The target is human serine/arginine-rich splicing factor 11 (SRSF11).

Target sequence: EVIQVTNVSPSASSEQMRTLFGFLGKIDELRLFPPDDSPLPVSSRVCFVKFHDPDSAVVAQHLTNTVFVDRALIVVPYAEG

Starting antibody Fv, with heavy (HC) and light (LC) chains each numbered sequentially: VH: QVQLVESGGGVVQPGRSLRLSCAASGFTFSRYAMHWVRQAPGKGLEWVAQISMKGINEWYADSVKGRFTISRDNSKNTLYLQMNGLRAEDTAVYYCAKDQFMAGFDYWGQGTLVTVSS VL: EIVLTQSPDFQSVTPKEKVTITCRASQSIGSWLHWYQQKPDQSPKLLIKYASYSFSGVPSRFSGSGSGTDFTLTINSLEAEDAAAYYCHQFYRYPWTFGPGTKVDIK

Predicted structure:
């Protein structure tokens, strides 16, 4: 029920990520690294999304290779041991 | 070939209800968020509502909140807009639009006209 | 609610001339803005994504620029088929909003 999203444009905020993945289902938790107010200059961001319904996390993987802003997202299951 | 075809528009009195439908074909309907956008005659575009792929999340413009309900039936490839408590300012052409994952509305229907007048 | 304004409301332009349309947001929206074209009696068509990226099939004479609060759509050399209304559209925060439109006619 948790996905890891990488290759995220540095211009994308947590609000935009919540909007995009909200197309798929109810989000219980979303974290973006670096956070919205980080001053760090980065070339990409990483986002973690926990869906209420695990089926949404499976569907979310279809967004892999979907261009969002200027680059293709990489969406994979997140497995913490 | 992607097609979106709206229907259900007509002339109604204020306070009445209408239900609009949008029949989708040529793409996997259940994989896309869908929107309604309206345009009063001679006026600009106004975003009305959005629904998520499974119909779990819905978003509305303030002007329609509490009166309009967006819904979808993925088994019928159909998007709906239930419009209750209609007012003169709801008079518009209503477009159904496909959302390309926040990269814009890449396909629009032809629109259906709703006229609210006494 | 994020209000978008557009300038000018209307332009009448000689063919082959440059058209500039501006859109201003009431608060910073980053690059979370699209441009749409609507020809008379037609549905809108997507032109420019994320302020500056051309949608598939859009002629190269169309370009977009800007970020934050100030955005510009440019038509470098106007063609007759470009007579239309042009709308900016923010998708930064709900409710999503459109600008009021800029109508471009051929002189």
């Amino acid at each position: 029920e948790v996905i890891q999203v990488t290759n995220v444009s540095p211009s994308a905020s947590s609000e935009q990520m919540r909007t995009l993945f909200g197309f798929l289902g109810k989000i219980d938790e979303l974290r973006l690294f670096p956070p919205d107010d980080s001053p760090l200059p980065v070339s990409s961001r990483v986002c973690f999304v926990k869906f209420h319904d695990p089926d949404s996390a499976v569907v979310a993987q279809h967004l892999t290779n979907t261009v969002f802003v200027d680059r293709a997202l990489i969406v994979v299951p997140y497995a913490e041991g | 070939q992607v097609q979106l075809v709206e229907s259900g528009g007509g002339v109604v009195q204020p306070g009445r209800s209408l239900r609009l439908s949008c029949a989708a074909s040529g793409f996997t309907f259940s994989r896309y968020a869908m929107h309604w956008v309206r345009q009063a005659p001679g006026k600009g575009l106004e975003w009305v509502a959005q629904i998520s792929m499974k119909g779990i999340n819905e978003w509305y413009a303030d002007s329609v909140k509490g009166r309009f309900t967006i819904s979808r039936d993925n088994s019928k490839n159909t998007l709906y807009l239930q419009m209750n408590g209609l007012r003169a300012e709801d008079t518009a052409v209503y477009y159904c639009a496909k959302d390309q994952f926040m990269a814009g509305f890449d396909y629009w229907g032809q629109g259906t006209l709703v006229t609210v007048s006494s | 609610e994020i209000v978008l304004t557009q300038s000018p409301d209307f332009q009448s332009v000689t063919p082959k001339e440059k058209v500039t349309i501006t859109c201003r947001a009431s608060q910073s929206i980053g690059s979370w803005l699209h441009w749409y074209q609507q020809k008379p009696d037609q549905s809108p068509k997507l032109l420019i994504k994320y302020a500056s990226y051309s949608f598939s099939g859009v002629p190269s004479r169309f370009s977009g620029s800007g970020s934050g609060t100030d955005f510009t759509l440019t038509i470098n050399s106007l063609e007759a088929e470009d007579a239309a209304a042009y709308y900016c559209h923010q998708f930064y925060r709900y409710p999503w909003t459109f600008g009021p439109g800029t109508k471009v006619d051929i002189k």

All structures and effects described here come from computational predictions of the binding interface, not from measurements.

The first mutant, HC F101N + LC W32I, is predicted to bind more weakly than the starting design. Neither molecule can be placed reliably on the target, so there are no contacts to compare. Both replacements remove an aromatic ring, one from CDR-H3 and one from CDR-L1, and their effects cannot be separated. The starting design remains the parent sequence, the best so far and the one on which the next mutant is built.

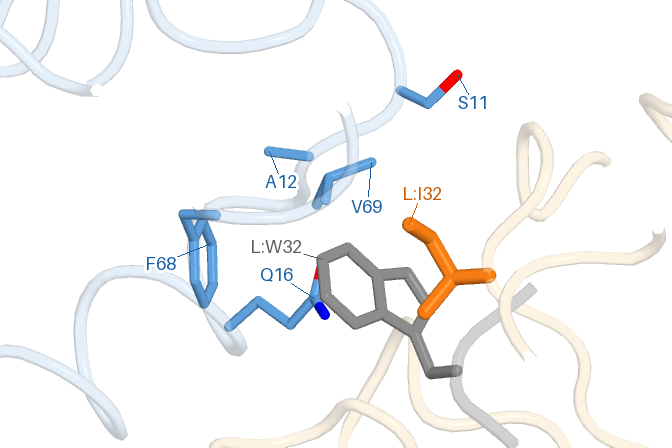
LC W32I is shown near target Ser11, Ala12, Gln16, Phe68 and Val69, with the old side chain in gray, the new one in orange and target residues in blue. Only one of the repeated predictions is pictured each time, with dashes for its possible hydrogen bonds; a bond that most other predictions lack is treated as absent in the text.

HC F101T, made alone, is predicted to destabilize the complex and is not kept. The binding geometry is still uncertain, so contacts cannot explain the result. Threonine is smaller and more polar than phenylalanine, like the asparagine before it, which suggests that this position benefits from a large ring.

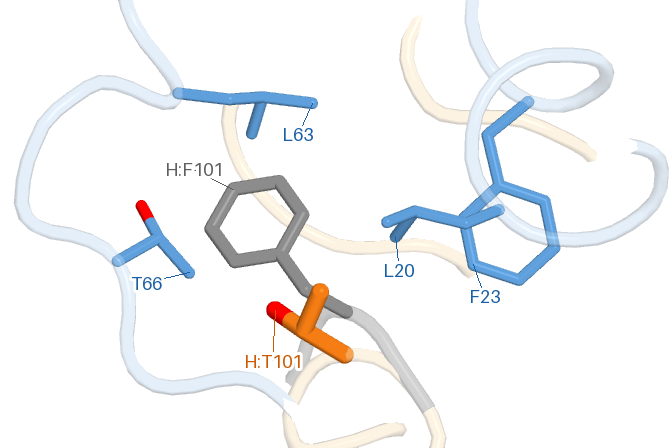
HC F101T is shown with target Leu20, Phe23, Leu63 and Thr66.

With HC F101Y + LC F91Y, the antibody is predicted to bind more tightly, and this mutant becomes the parent sequence. A well-defined complex now emerges. HC Tyr101 rests against target Leu20 and Leu63, both in helices, and Thr66 on a strand. LC Tyr91, in CDR-L3, only grazes target Gln16, Thr19 and Phe23. Each replacement keeps a ring and adds a hydroxyl, a combination that may suit a surface of leucines bordered by a polar threonine. The closer packing points to HC Tyr101 as the larger contributor, although this pair does not isolate it.

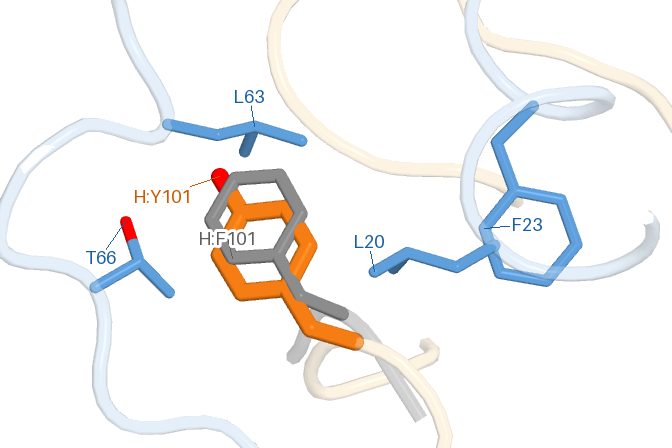
HC F101Y is drawn beside target Leu20, Phe23, Leu63 and Thr66.

HC M53W leaves predicted binding about the same, so the parent sequence keeps methionine. In CDR-H2, Met53 forms a backbone-to-backbone hydrogen bond with target Phe23 and lies against Phe23 and Leu24. Tryptophan preserves these contacts and also reaches target Val59 and Leu63, but HC Asn57 loses its hydrogen bond to the backbone of target Gly25. The extra hydrophobic contact and the lost bond may roughly cancel.

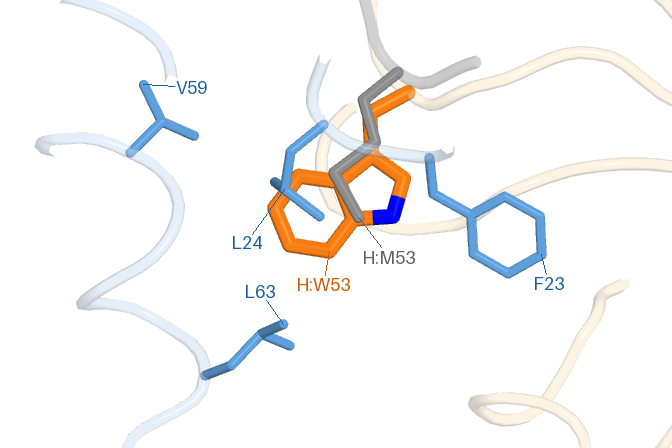
HC M53W appears with target Phe23, Leu24, Val59 and Leu63.

The mutant HC R31I + HC Y101F is predicted to bind far more weakly and is set aside. In the parent sequence, Arg31 of CDR-H1 leans on target His62, while HC Tyr101 covers target Leu20, Leu63 and Thr66. After the replacements, the antibody has no dependable placement. The loss of the long, charged arginine, the tyrosine hydroxyl or both could be responsible.

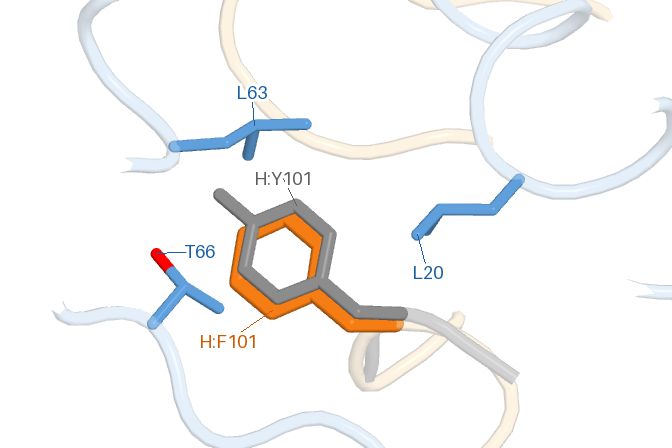
HC Y101F is shown next to target Leu20, Leu63 and Thr66.

Combining HC Y101F + LC Y91R is predicted to destabilize the complex greatly, and the parent sequence stands. The modelled arrangement again becomes uncertain. LC Tyr91 has only glancing contacts to lose, but arginine could bring an unpaired charge close to target Phe23. The replacement shared with the previous mutant, HC Y101F, is the other possible cause.

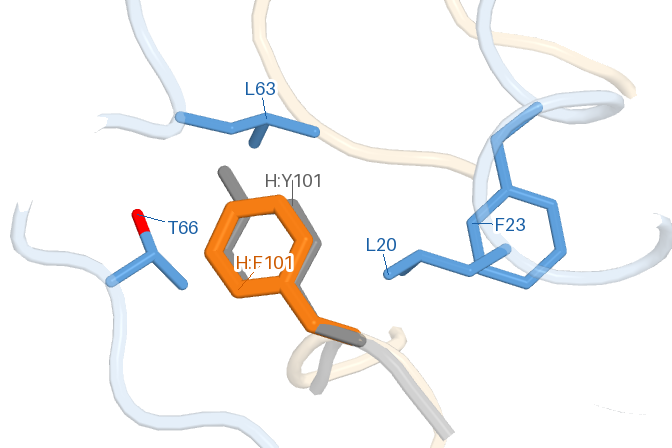
HC Y101F is drawn among target Leu20, Phe23, Leu63 and Thr66.

HC Y101F + LC W32Y is also predicted to bind much more weakly and is dropped. In the parent sequence, LC Trp32 hydrogen-bonds to the backbone of target Ser11 and spreads across Ala12, Gln16, Phe68 and Val69. A smaller tyrosine ring may be unable to do both jobs, though the mutant's structure is too uncertain to show this. Every return to HC Phe101 has now cost the defined complex. That implicates the Tyr101 hydroxyl, but a second replacement is always present, and no hydrogen bond is seen that would explain its role.

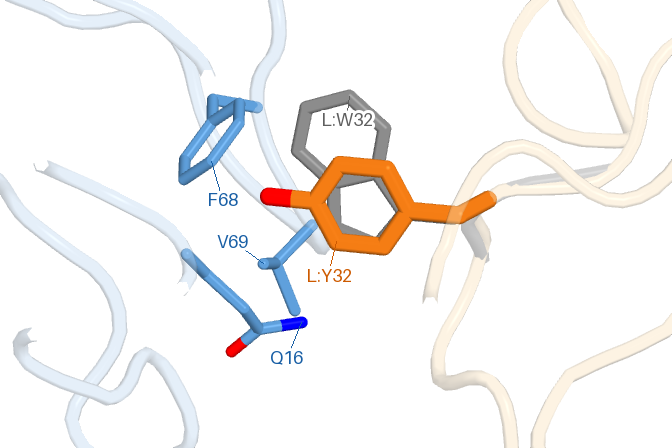
LC W32Y is shown with target Gln16, Phe68 and Val69, with the old binder superimposed on the new pose.

For HC M53W + HC M102H, the prediction is a strongly destabilized complex, and neither replacement is carried forward. HC Met102, in CDR-H3, normally nestles among target Gln16, Thr19, Leu20, Phe23 and Phe68, whereas the mutant has no clear binding geometry. Because HC M53W alone makes little difference, histidine is the likely cause. Its rigid, polar ring is probably a poor substitute for a flexible, nonpolar chain in this largely hydrophobic site.

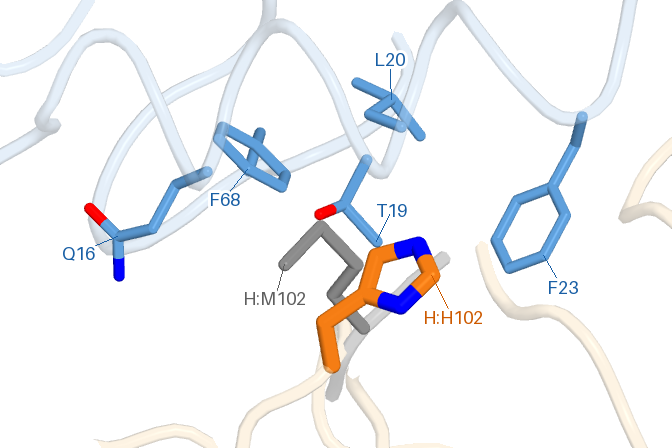
HC M102H is shown amid target Gln16, Thr19, Leu20, Phe23 and Phe68.

HC M53F + HC K54F is predicted to stabilize the complex, and both replacements enter the parent sequence. HC Phe53 retains methionine's backbone hydrogen bond to target Phe23 and its packing against Phe23 and Leu24. HC Lys54 only brushes target Leu24, Asp55, Ser56 and Val59, whereas phenylalanine settles onto Val59. Better hydrophobic coverage plausibly outweighs the contact lost between HC Arg31 and target His62, but the gain can be assigned only to the pair.

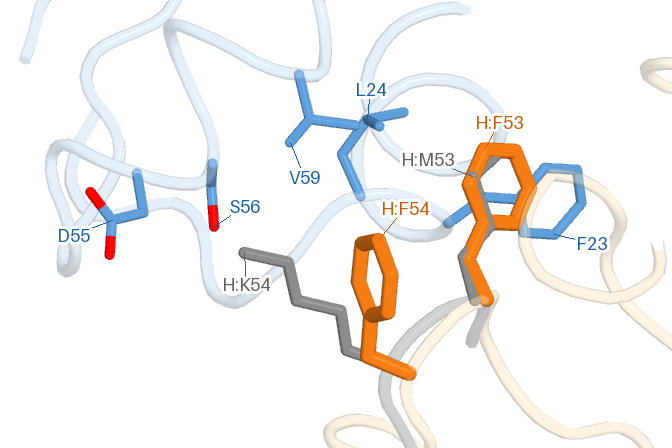
HC M53F + HC K54F is drawn with target Phe23, Leu24, Asp55, Ser56 and Val59.

Predicted binding is essentially unchanged by LC Y92Q, which is not adopted. Both residues hydrogen-bond through their backbone to target Gln16, and glutamine trades the ring's packing on Gln16 for a further hydrogen bond. The backbones of LC Tyr91 and Tyr94 gain bonds to target Gln16 and Glu15, respectively, and HC Trp59 meets target Phe23. The new polar contacts may bring little net benefit because these groups must give up bonds to water.

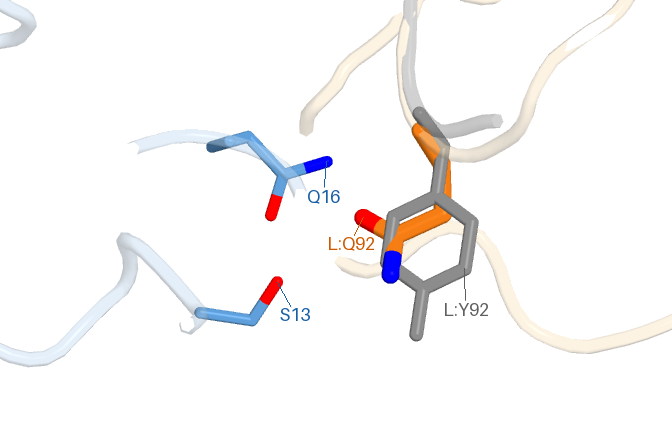
LC Y92Q appears beside target Ser13 and Gln16.

The single replacement HC Q50V is predicted to bind far more tightly and joins the parent sequence. Glutamine at this CDR-H2 position makes only marginal contact with target Phe23. Valine sits against the ring, and HC Trp59 now does too, while HC Asp99 and Met102 lose their contact with it. A compact, nonpolar side chain appears to give Phe23 a better-fitting hydrophobic pocket. Which groups surround the ring seems to matter more than how many touch it.

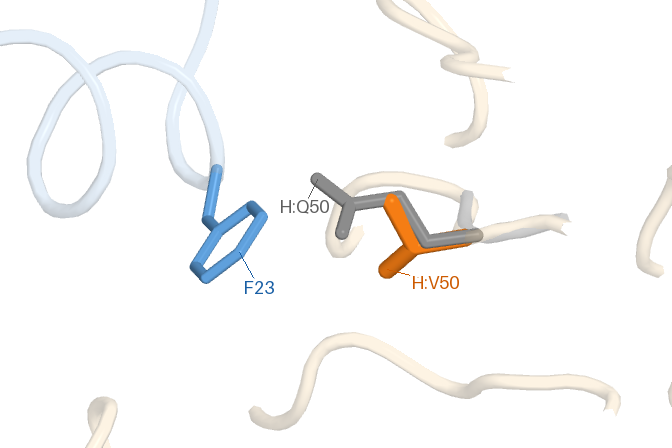
HC Q50V is shown with target Phe23.

HC W59Y + LC Y91N is predicted to bind about as tightly as the parent sequence, which is retained. HC Trp59 lies against target Gly22 and Phe23, and LC Tyr91 skims the same helix, but neither new residue keeps a consistent target contact. HC Val50 also loses target Phe23, and LC Trp96 loses target Thr19. Neighbours seem to compensate, with HC Asp99 and Met102 returning to Phe23 and LC Tyr94 taking over at Thr19.

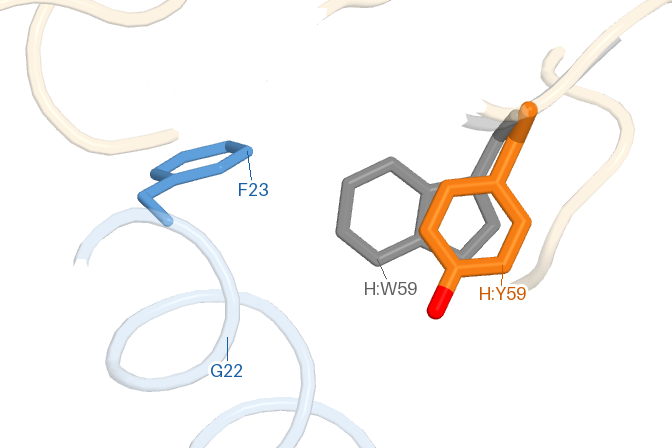
HC W59Y is drawn next to target Gly22 and Phe23.

HC M102F is predicted to destabilize the complex severely, so methionine stays. Phenylalanine keeps the contacts with target Gln16, Thr19, Leu20 and Phe68 and adds Phe23, while LC Trp32 and the LC Tyr91 backbone gain hydrogen bonds to Gln16. However, HC Tyr101 loses its packing on target Leu20, as does HC Ile56 on target Gly25. Taken with the histidine mutant, this suggests that hydrophobicity is not enough here: a rigid ring may displace its neighbours where methionine can bend to fit.

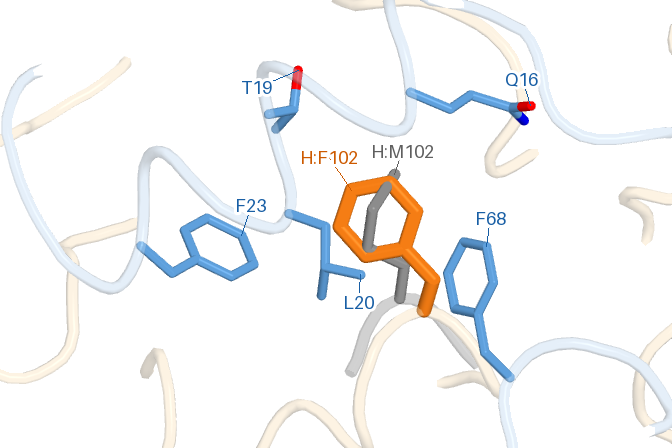
HC M102F appears among target Gln16, Thr19, Leu20, Phe23 and Phe68.

With LC Y50G, the antibody is predicted to bind more weakly, and the parent sequence is unchanged. This CDR-L2 tyrosine rests on target Val69 and hydrogen-bonds to its backbone. Glycine provides neither interaction, and HC Tyr101 also loses contact with target Leu63. LC Tyr50 may therefore help position CDR-H3 as well as hold the target loop.

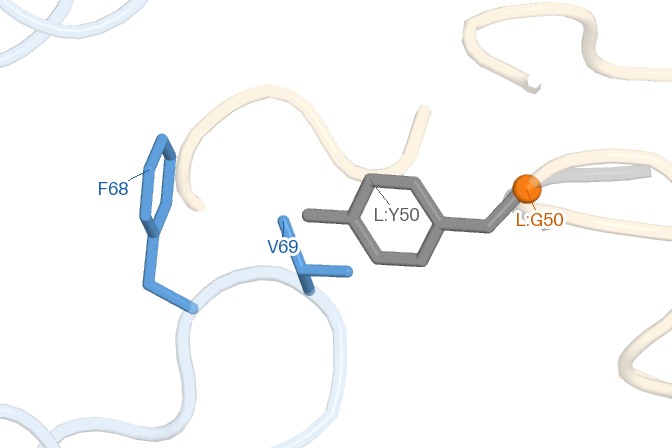
LC Y50G is shown beside target Phe68 and Val69.

The best design overall carries HC Q50V + HC M53F + HC K54F + HC F101Y + LC F91Y. It has a confidently modelled interface and is predicted to bind far more tightly than the starting design.

Final sequence: VH: QVQLVESGGGVVQPGRSLRLSCAASGFTFSRYAMHWVRQAPGKGLEWVAVISFFGINEWYADSVKGRFTISRDNSKNTLYLQMNGLRAEDTAVYYCAKDQYMAGFDYWGQGTLVTVSS VL: EIVLTQSPDFQSVTPKEKVTITCRASQSIGSWLHWYQQKPDQSPKLLIKYASYSFSGVPSRFSGSGSGTDFTLTINSLEAEDAAAYYCHQYYRYPWTFGPGTKVDIK

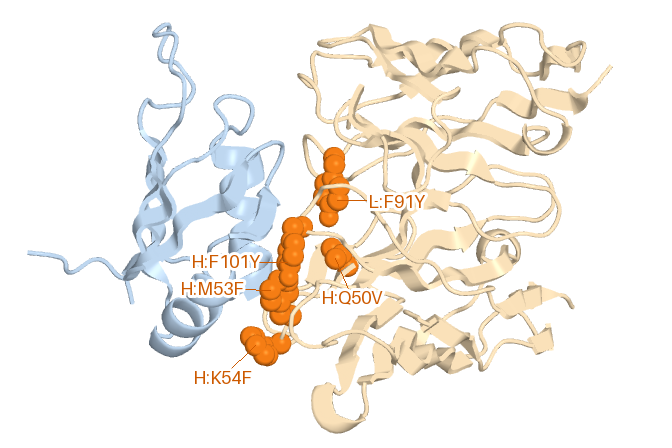
The whole final complex is shown with the target in pale blue, the binder in pale orange and the side chains that differ from the start as orange spheres.

The predictions favor a binder that surrounds target Phe23 with mostly nonpolar surface, using a compact valine at HC 50 alongside HC Ala33, Ser52, Phe53 and Trp59. They favor paired phenylalanines at HC 53 and 54 to extend coverage to target Leu24 and Val59, while the HC 53 backbone and HC Asn57 supply hydrogen bonds to the target backbone. In CDR-H3, the preferred residues are tyrosine at 101, against target Leu20, Leu63 and Thr66, and flexible methionine at 102, between the target helix and Phe68. LC Trp32 and Tyr50 suit the target's loops by combining aromatic packing with hydrogen bonds to the backbone. HC 59, LC 91 and LC 92 appear more tolerant of the replacements tried.

The predictions argue against a polar glutamine at HC 50, small polar residues and probably phenylalanine at HC 101, rigid rings at HC 102, and removal of the LC Tyr50 side chain. Added contacts appear to help only when they leave the surrounding interface well fitted.